Designing an antibody Fv against a SnoaL-like protein

The target is a SnoaL-like domain-containing protein from Muriicola: METIEHVITLEKEALNQWSKANPLGYGIHAHKDQIYFDNLGAQDQIEGKEKIGEYVKETFAQLQPHNYELVGLKARQYGDVVILSYRYHPTMPDGSPSAQWAATVVYALIDSKWQLVHASWVMLKPPGMG

The starting Fv, numbered sequentially along each chain: VH: QVQLVQSGAEVKKPGASVKVSCKASGYTFLIFYMHWVRQAPGQGLEWMGWIFPFDGHTNYTQMFQGRVTMTRDTSISTAYMEVSRLRSDDTAVYYCARGPPIFGASLKNAVWGKGTTVTVSS VL: QSALTQPPSASGSPGQSVTISCTGTSSDVGYGNYVSWYQQHPGKAPKLMIYEVSKRPSGVPDRFSGSKSGNTASLTVSGLQAEDEADYYCSSRTRPFILVFGGGTKLTVL

The two are predicted to dock like this:
Amino acid sequence: METIEHVITLEKEALNQWSKANPLGYGIHAHKDQIYFDNLGAQDQIEGKEKIGEYVKETFAQLQPHNYELVGLKARQYGDVVILSYRYHPTMPDGSPSAQWAATVVYALIDSKWQLVHASWVMLKPPGMG
Amino acid sequence: QVQLVQSGAEVKKPGASVKVSCKASGYTFLIFYMHWVRQAPGQGLEWMGWIFPFDGHTNYTQMFQGRVTMTRDTSISTAYMEVSRLRSDDTAVYYCARGPPIFGASLKNAVWGKGTTVTVSS
Amino acid sequence: QSALTQPPSASGSPGQSVTISCTGTSSDVGYGNYVSWYQQHPGKAPKLMIYEVSKRPSGVPDRFSGSKSGNTASLTVSGLQAEDEADYYCSSRTRPFILVFGGGTKLTVL
Repeated sequence: METIEHVITLEKEALNQWSKANPLGYGIHAHKDQIYFDNLGAQDQIEGKEKIGEYVKETFAQLQPHNYELVGLKARQYGDVVILSYRYHPTMPDGSPSAQWAATVVYALIDSKWQLVHASWVMLKPPGMG
Repeated sequence: QVQLVQSGAEVKKPGASVKVSCKASGYTFLIFYMHWVRQAPGQGLEWMGWIFPFDGHTNYTQMFQGRVTMTRDTSISTAYMEVSRLRSDDTAVYYCARGPPIFGASLKNAVWGKGTTVTVSS
Repeated sequence: QSALTQPPSASGSPGQSVTISCTGTSSDVGYGNYVSWYQQHPGKAPKLMIYEVSKRPSGVPDRFSGSKSGNTASLTVSGLQAEDEADYYCSSRTRPFILVFGGGTKLTVL
């Protein structure tokens, strides 16, 4: 329970950086060998914190500051691994629509630190649906 | 590096259809809306609609409802715009333009294709 | 889908300033809606000069500026140069992502 709360805090710290329009900030707790994929430009997976950073910086360069809500957050601990799943619901300050997401992320205890080792992001509801 | 390359000029008769292509390069095609805008000779810019390449959803201006179809092929990063039942007043330059990304409605990185001239005459 | 109102023409001498207006309604130009400005030379595609009312894309000189008051947006071109002679279009984005264009203003540099 204490470990799960800690890992949720780490994930929220990364999401808070993202929500301030810092695309690289999501990776602040990432392991150097992280695996990432999404249903956009990363369908073939991307390995490595540096390569993920390059992809995120280019692909999400237009990221704008926003608030967000985590919906349906679930956490499971299996030894030195914690799996989080949630939906990410952003709210733009100007009221414009933004994409909604489902995420599954995995943290592992490595070198006495909980680090993000896997992230999967699926866009569920694109903005602008008329 | 960001480019939108459009297909070549077309000459059509009234009643025909035209399909214009717009190939995108240098950015992630899936996450940016694509607008189509036309300009008749000596006239201003007229918004026709948009397509969202990720899932192919579209929104057309009322004037073109029932006559325009916007599609895309994500495997080759190409958007298409087809106008059916052409009339002489459809003679125009047709532009594709990169719209906002999935993170709000900003147009700060708008990029336009060079346009495709469609001439409708008997 | 109503068009935005721009003067059909504007002019100024080299080195002077010209302001082009773009008038709409509270539903397109007014309130918190964003306005953009495009420059178009003959035979060329439009080029984005101003976005989000007053912001310049990279590579656009700071002598191009934008503002908005009520339902009227303005593009100001200072230090006029010969290459500024072009057509200028305003546009607004409404919800949900509908674009509305002005009729255009032909700017002549005397």

All structures and outcomes here are computed predictions, and none has been tested by experiment.

The starting design is the first reference. One variant puts lysine in place of heavy Leu30, histidine in place of heavy Ile31, tyrosine in place of heavy Phe54 and serine in place of light Tyr34. It ranks far lower. All three original heavy residues rest against target Leu40, so more polar side chains may spoil a hydrophobic patch, but the variant's placement is too uncertain to tell.

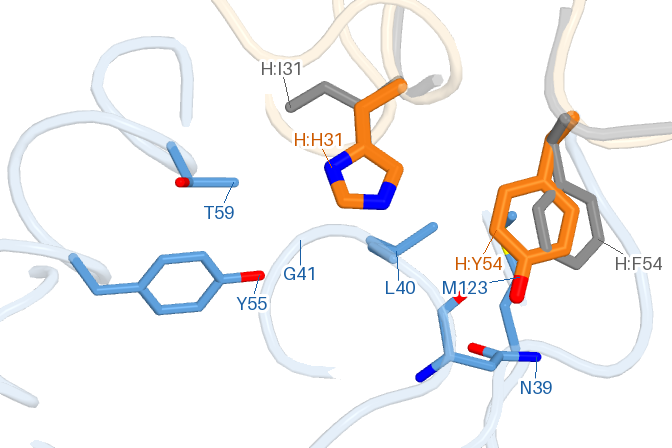
Heavy Tyr54 and His31 near target Asn39, Leu40, Thr59 and Met123, overlaid on the reference pose, with old side chains gray, new ones orange and target residues blue. Only one of the repeated predictions is pictured each time, with dashes for its possible hydrogen bonds; the discussion ignores those that don't recur across predictions.

With glutamine in place of heavy Tyr33, threonine in place of heavy Gly104, tyrosine in place of light Arg93 and leucine in place of light Phe97, the modelled interaction gets weaker. Tyr33 hydrogen-bonds to the backbone of target Pro127 and Gly128, whereas glutamine makes no lasting contact. Leu97 only grazes these residues, which Phe97 covers. Losing both rings probably outweighs the new contact between Thr104 and target Gln64.

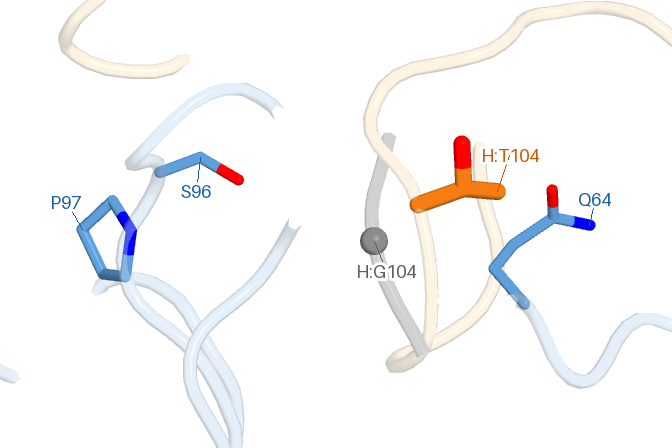
Threonine in place of heavy Gly104, with target Gln64, Ser96 and Pro97.

Asparagine in place of both heavy Pro101 and light Pro96 gives a large predicted gain. Neither asparagine touches the target much, and position 101 loosens its contact with target Gln62. Elsewhere, light Tyr34 gains a hydrogen bond to target Asp94, and light Arg95 to the backbone of target Gly95. Removing the rigid prolines may let the loops settle better. This variant becomes the reference.

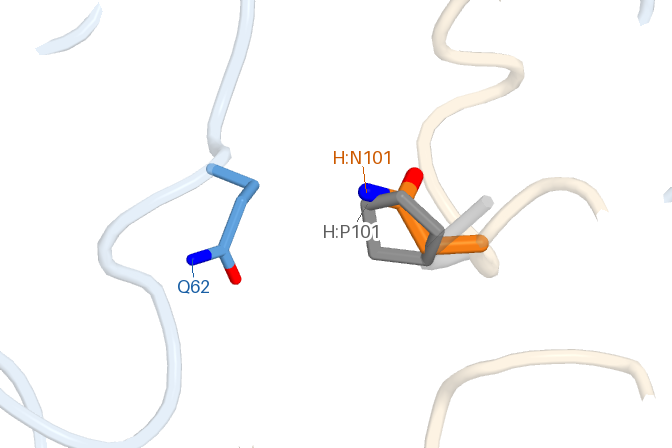
Asparagine in place of heavy Pro101, beside target Gln62.

Leucine in place of heavy Phe54, with arginine in place of heavy Gly104, is predicted to be harmful. Leucine keeps target Leu40 and Met123 but no longer reaches Asn39. Arginine forms a salt bridge with target Asp94 and a hydrogen bond to Gln64, while light Arg95 loses its bond to target Gly95. Exposed polar contacts compete with water, which may explain why the new ones fail to compensate.

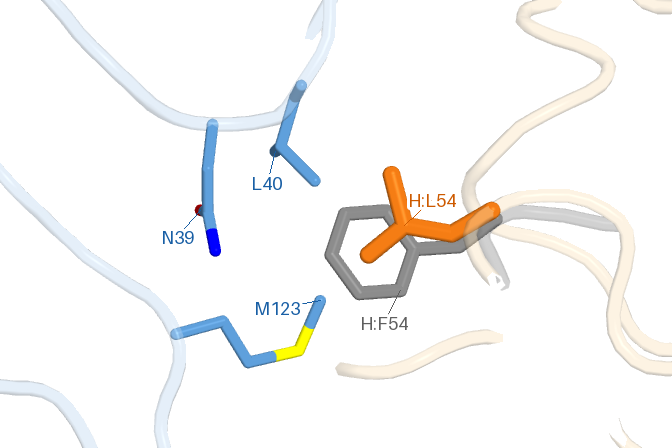
Leucine in place of heavy Phe54, with target Asn39, Leu40 and Met123.

The next variant has glycine in place of heavy His57, proline in place of heavy Ala105, leucine in place of light Gly32 and isoleucine in place of light Arg93. It ranks higher. Pro105 meets target Ser96, and Leu32 lies against target Asp94 and Ser96, where their predecessors make no stable contact. Gly57 gives up target Met129, and Ile93 stays clear. Fuller coverage of the target's Asp94 loop plausibly accounts for the gain, and all four changes enter the reference.

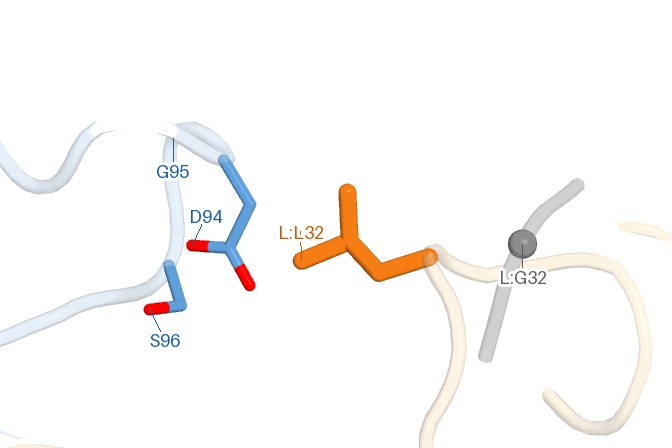
Leucine in place of light Gly32 near target Asp94, Gly95 and Ser96, with the earlier binder overlaid on the new pose.

Proline in place of heavy Tyr33, tyrosine in place of heavy Phe54, tryptophan in place of heavy Phe103 and asparagine in place of light Phe97 are together predicted to destabilize the complex greatly. Pro33 and Asn97 both let go of target Pro127. The bulkier Trp103 keeps target Trp18 and Leu63 but trades Phe60 and Gln62 for His66 and Pro90. Hydrogen bonds from Tyr54 to target Asn39 and the Met123 backbone evidently cannot offset the losses.

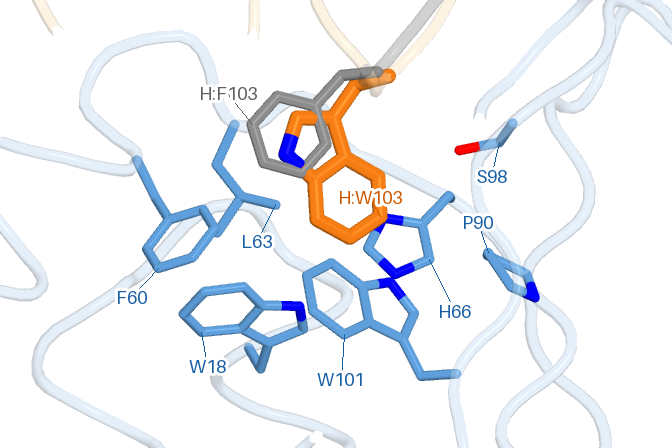
Tryptophan in place of heavy Phe103, among target Trp18, Phe60, Leu63, His66 and Pro90.

A large predicted loss follows from glutamate in place of heavy Trp50 and asparagine in place of heavy Phe52. Glu50 loses target Gly128, while Asn52 leaves target Met123 and only brushes Pro126. The binder also shifts position, suggesting that one or both rings help seat it on this largely nonpolar surface.

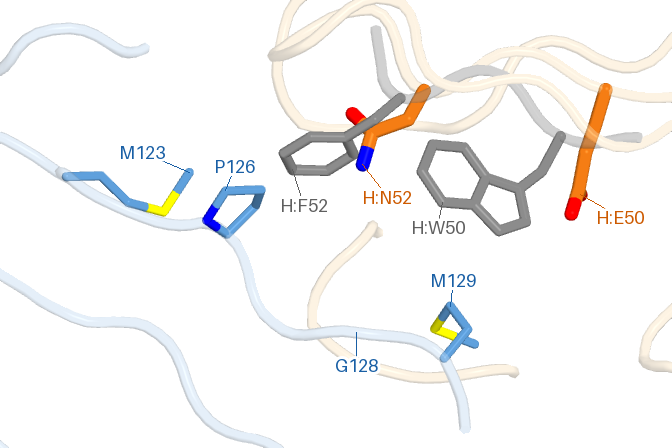
Glutamate and asparagine in place of heavy Trp50 and Phe52, near target Met123, Pro126, Gly128 and Met129.

With valine in place of heavy Tyr33 and glycine in place of heavy Phe103, the modelled interaction gets much weaker. Valine falls short of target Pro127 and Gly128. Glycine has no side chain to fill the space among target Trp18, Phe60, Gln62 and Leu63, and neighboring heavy Ile102 loses its backbone hydrogen bond to target Ser98.

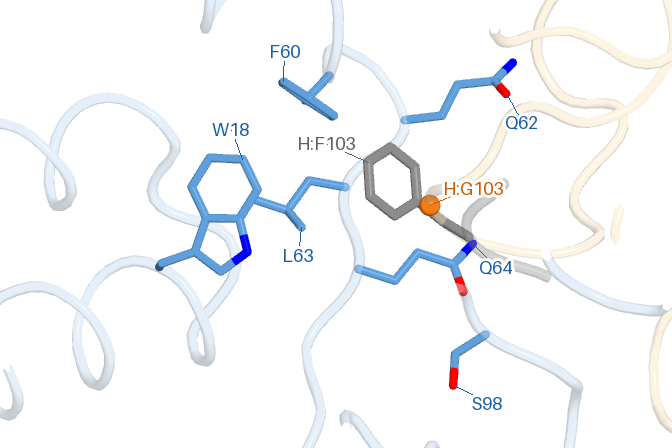
Glycine in place of heavy Phe103, with target Trp18, Phe60, Gln62 and Leu63.

Serine in place of heavy Phe103, with tyrosine in place of light Asn96, ranks lower. Small, polar serine loses target Trp18 and Phe60 and merely skims Leu63. Tyr96 adds contact with target Met129 and Gly130, but touching the chain's end is probably worth less than filling a hydrophobic hollow.

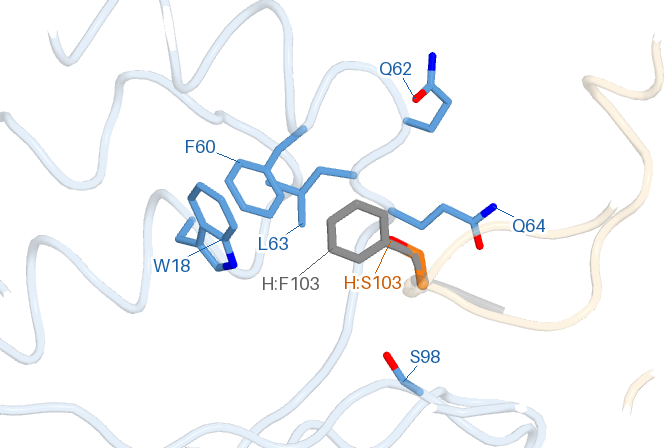
Serine in place of heavy Phe103, with target Trp18, Phe60, Gln62 and Leu63.

Another variant carries tyrosine in place of heavy Phe54, serine in place of heavy Asn101, glutamate in place of light Arg95 and lysine in place of light Asn96. The combination is predicted to be harmless, with no clear gain, and the reference stays. Tyr54 keeps target Leu40 and Met123 while hydrogen-bonding to Asn39, and Ser101 contacts target Gln62. Both light positions remain peripheral, which may be why they accept new charges. Tyr54 thus seems an unlikely cause of the earlier losses that included it.

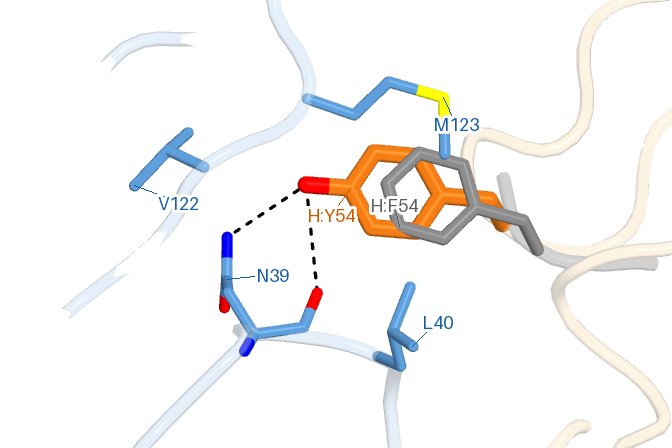
Tyrosine in place of heavy Phe54, with target Asn39, Leu40, Val122 and Met123.

Threonine in place of heavy Pro100, glycine in place of light Leu32, threonine in place of light Ile93 and glutamate in place of light Arg95 bring a large predicted loss. No reliable binding arrangement emerges, so the cause is uncertain. Glycine removes the side chain that covers target Asp94 and Ser96. Pro100 and Ile93 have no persistent target contact but might support their loops.

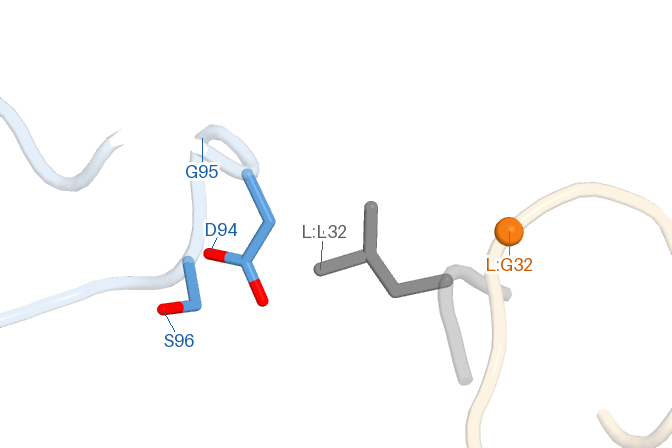
Glycine in place of light Leu32 near target Asp94, Gly95 and Ser96, overlaid on the reference pose.

A variant with phenylalanine in place of both heavy Leu30 and Tyr33, serine in place of heavy Asp55 and aspartate in place of heavy Gly104 ranks far lower. Without the hydroxyl, Phe33 cannot hydrogen-bond to target Gly128, and it hardly reaches Pro127. Ser55 gives up a faint contact with target Pro126. Phe30 adds target Gly41 and Asp104 meets target Gln64, apparently without making up the difference.

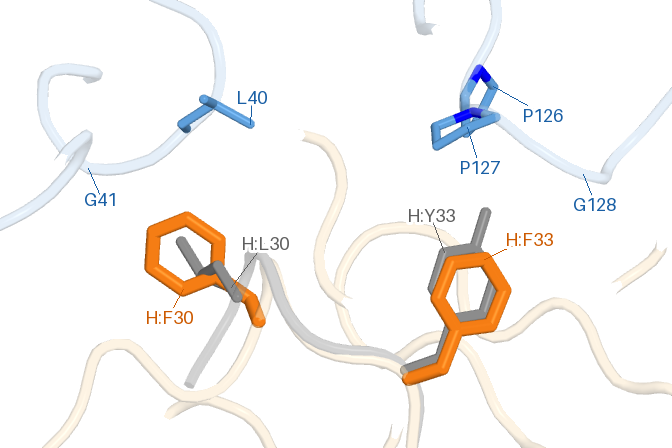
Phenylalanine in place of heavy Tyr33 and Leu30, with target Leu40, Gly41, Pro126, Pro127 and Gly128.

With valine in place of heavy Ile31, phenylalanine in place of heavy Tyr33, threonine in place of heavy Gly104 and alanine in place of heavy Pro105, the modelled interaction becomes far weaker. Val31 retains target Leu40, but Ala105 loses target Ser96. Phe33 keeps target Pro127 yet again lacks the bond to Gly128, hinting that the ring alone is insufficient. Thr104 again meets target Gln64, so the accompanying loss of glycine may also contribute.

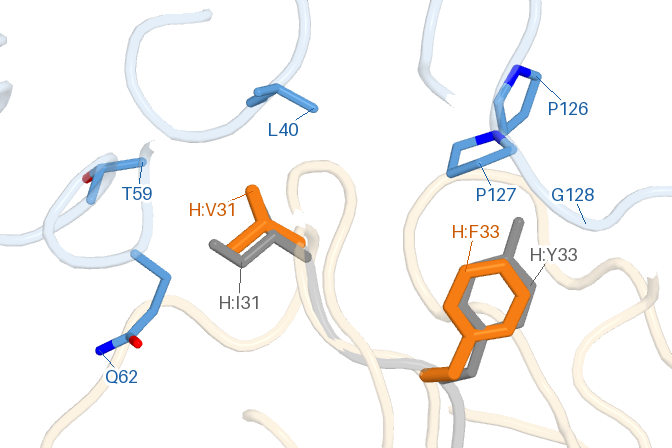
Phenylalanine and valine in place of heavy Tyr33 and Ile31, with target Leu40, Thr59, Pro127 and Gly128.

Phenylalanine in place of heavy Ile102, with glutamate in place of light Leu32, is predicted to be very harmful. Phe102 keeps target Phe60, Trp101 and Met123 and extends to Leu40 and Pro127. Its backbone still hydrogen-bonds to target Ala99, but no longer to Ser98. Glu32 brings a negative charge close to target Asp94. Repulsion, a disturbed backbone or both could explain the loss.

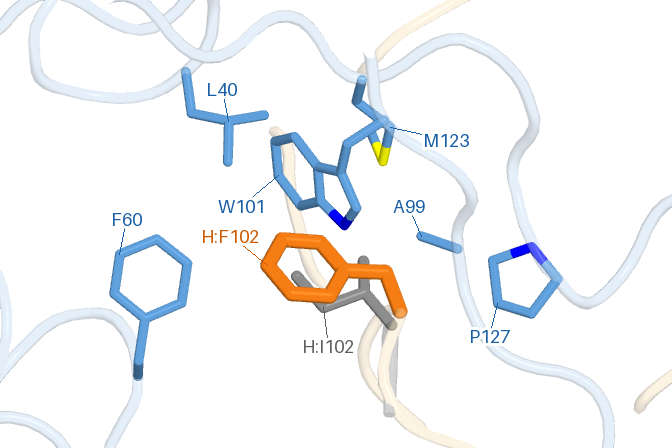
Phenylalanine in place of heavy Ile102, among target Leu40, Phe60, Ala99, Trp101, Met123 and Pro127.

The best design carries heavy Gly57, Asn101 and Pro105 and light Leu32, Ile93 and Asn96. It ranks far above the start, and its interface is predicted with confidence.

Its sequence: VH: QVQLVQSGAEVKKPGASVKVSCKASGYTFLIFYMHWVRQAPGQGLEWMGWIFPFDGGTNYTQMFQGRVTMTRDTSISTAYMEVSRLRSDDTAVYYCARGPNIFGPSLKNAVWGKGTTVTVSS VL: QSALTQPPSASGSPGQSVTISCTGTSSDVGYLNYVSWYQQHPGKAPKLMIYEVSKRPSGVPDRFSGSKSGNTASLTVSGLQAEDEADYYCSSITRNFILVFGGGTKLTVL

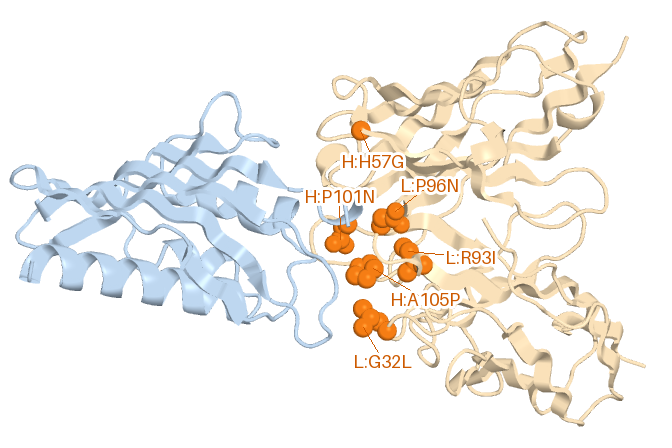
The final complex, with the target pale blue, the binder pale orange and side chains that differ from the start as orange spheres.

Every change comes with others, so individual roles remain inferences. The predictions favor a hydrophobic center: heavy Ile102 against target Phe60, Trp101 and Met123, with its backbone bonded to Ser98 and Ala99, and heavy Phe103 against target Trp18, Phe60 and Leu63. They favor aromatic rings along the target's Met123 to Gly128 stretch, from heavy Tyr33, Trp50 and Phe52 and light Phe97, with the Tyr33 hydroxyl bonded to the backbone. Target Leu40 suits nonpolar residues at heavy 30 and 31 and phenylalanine or tyrosine at heavy 54. The target's Asp94 loop suits light Leu32, light Tyr34 and heavy Pro105, while small polar residues serve at heavy 101.

The predictions argue against shrinking the aromatic contacts, enlarging heavy 102 or 103, adding a side chain at heavy Gly104, and placing negative charge at light 32, beside target Asp94.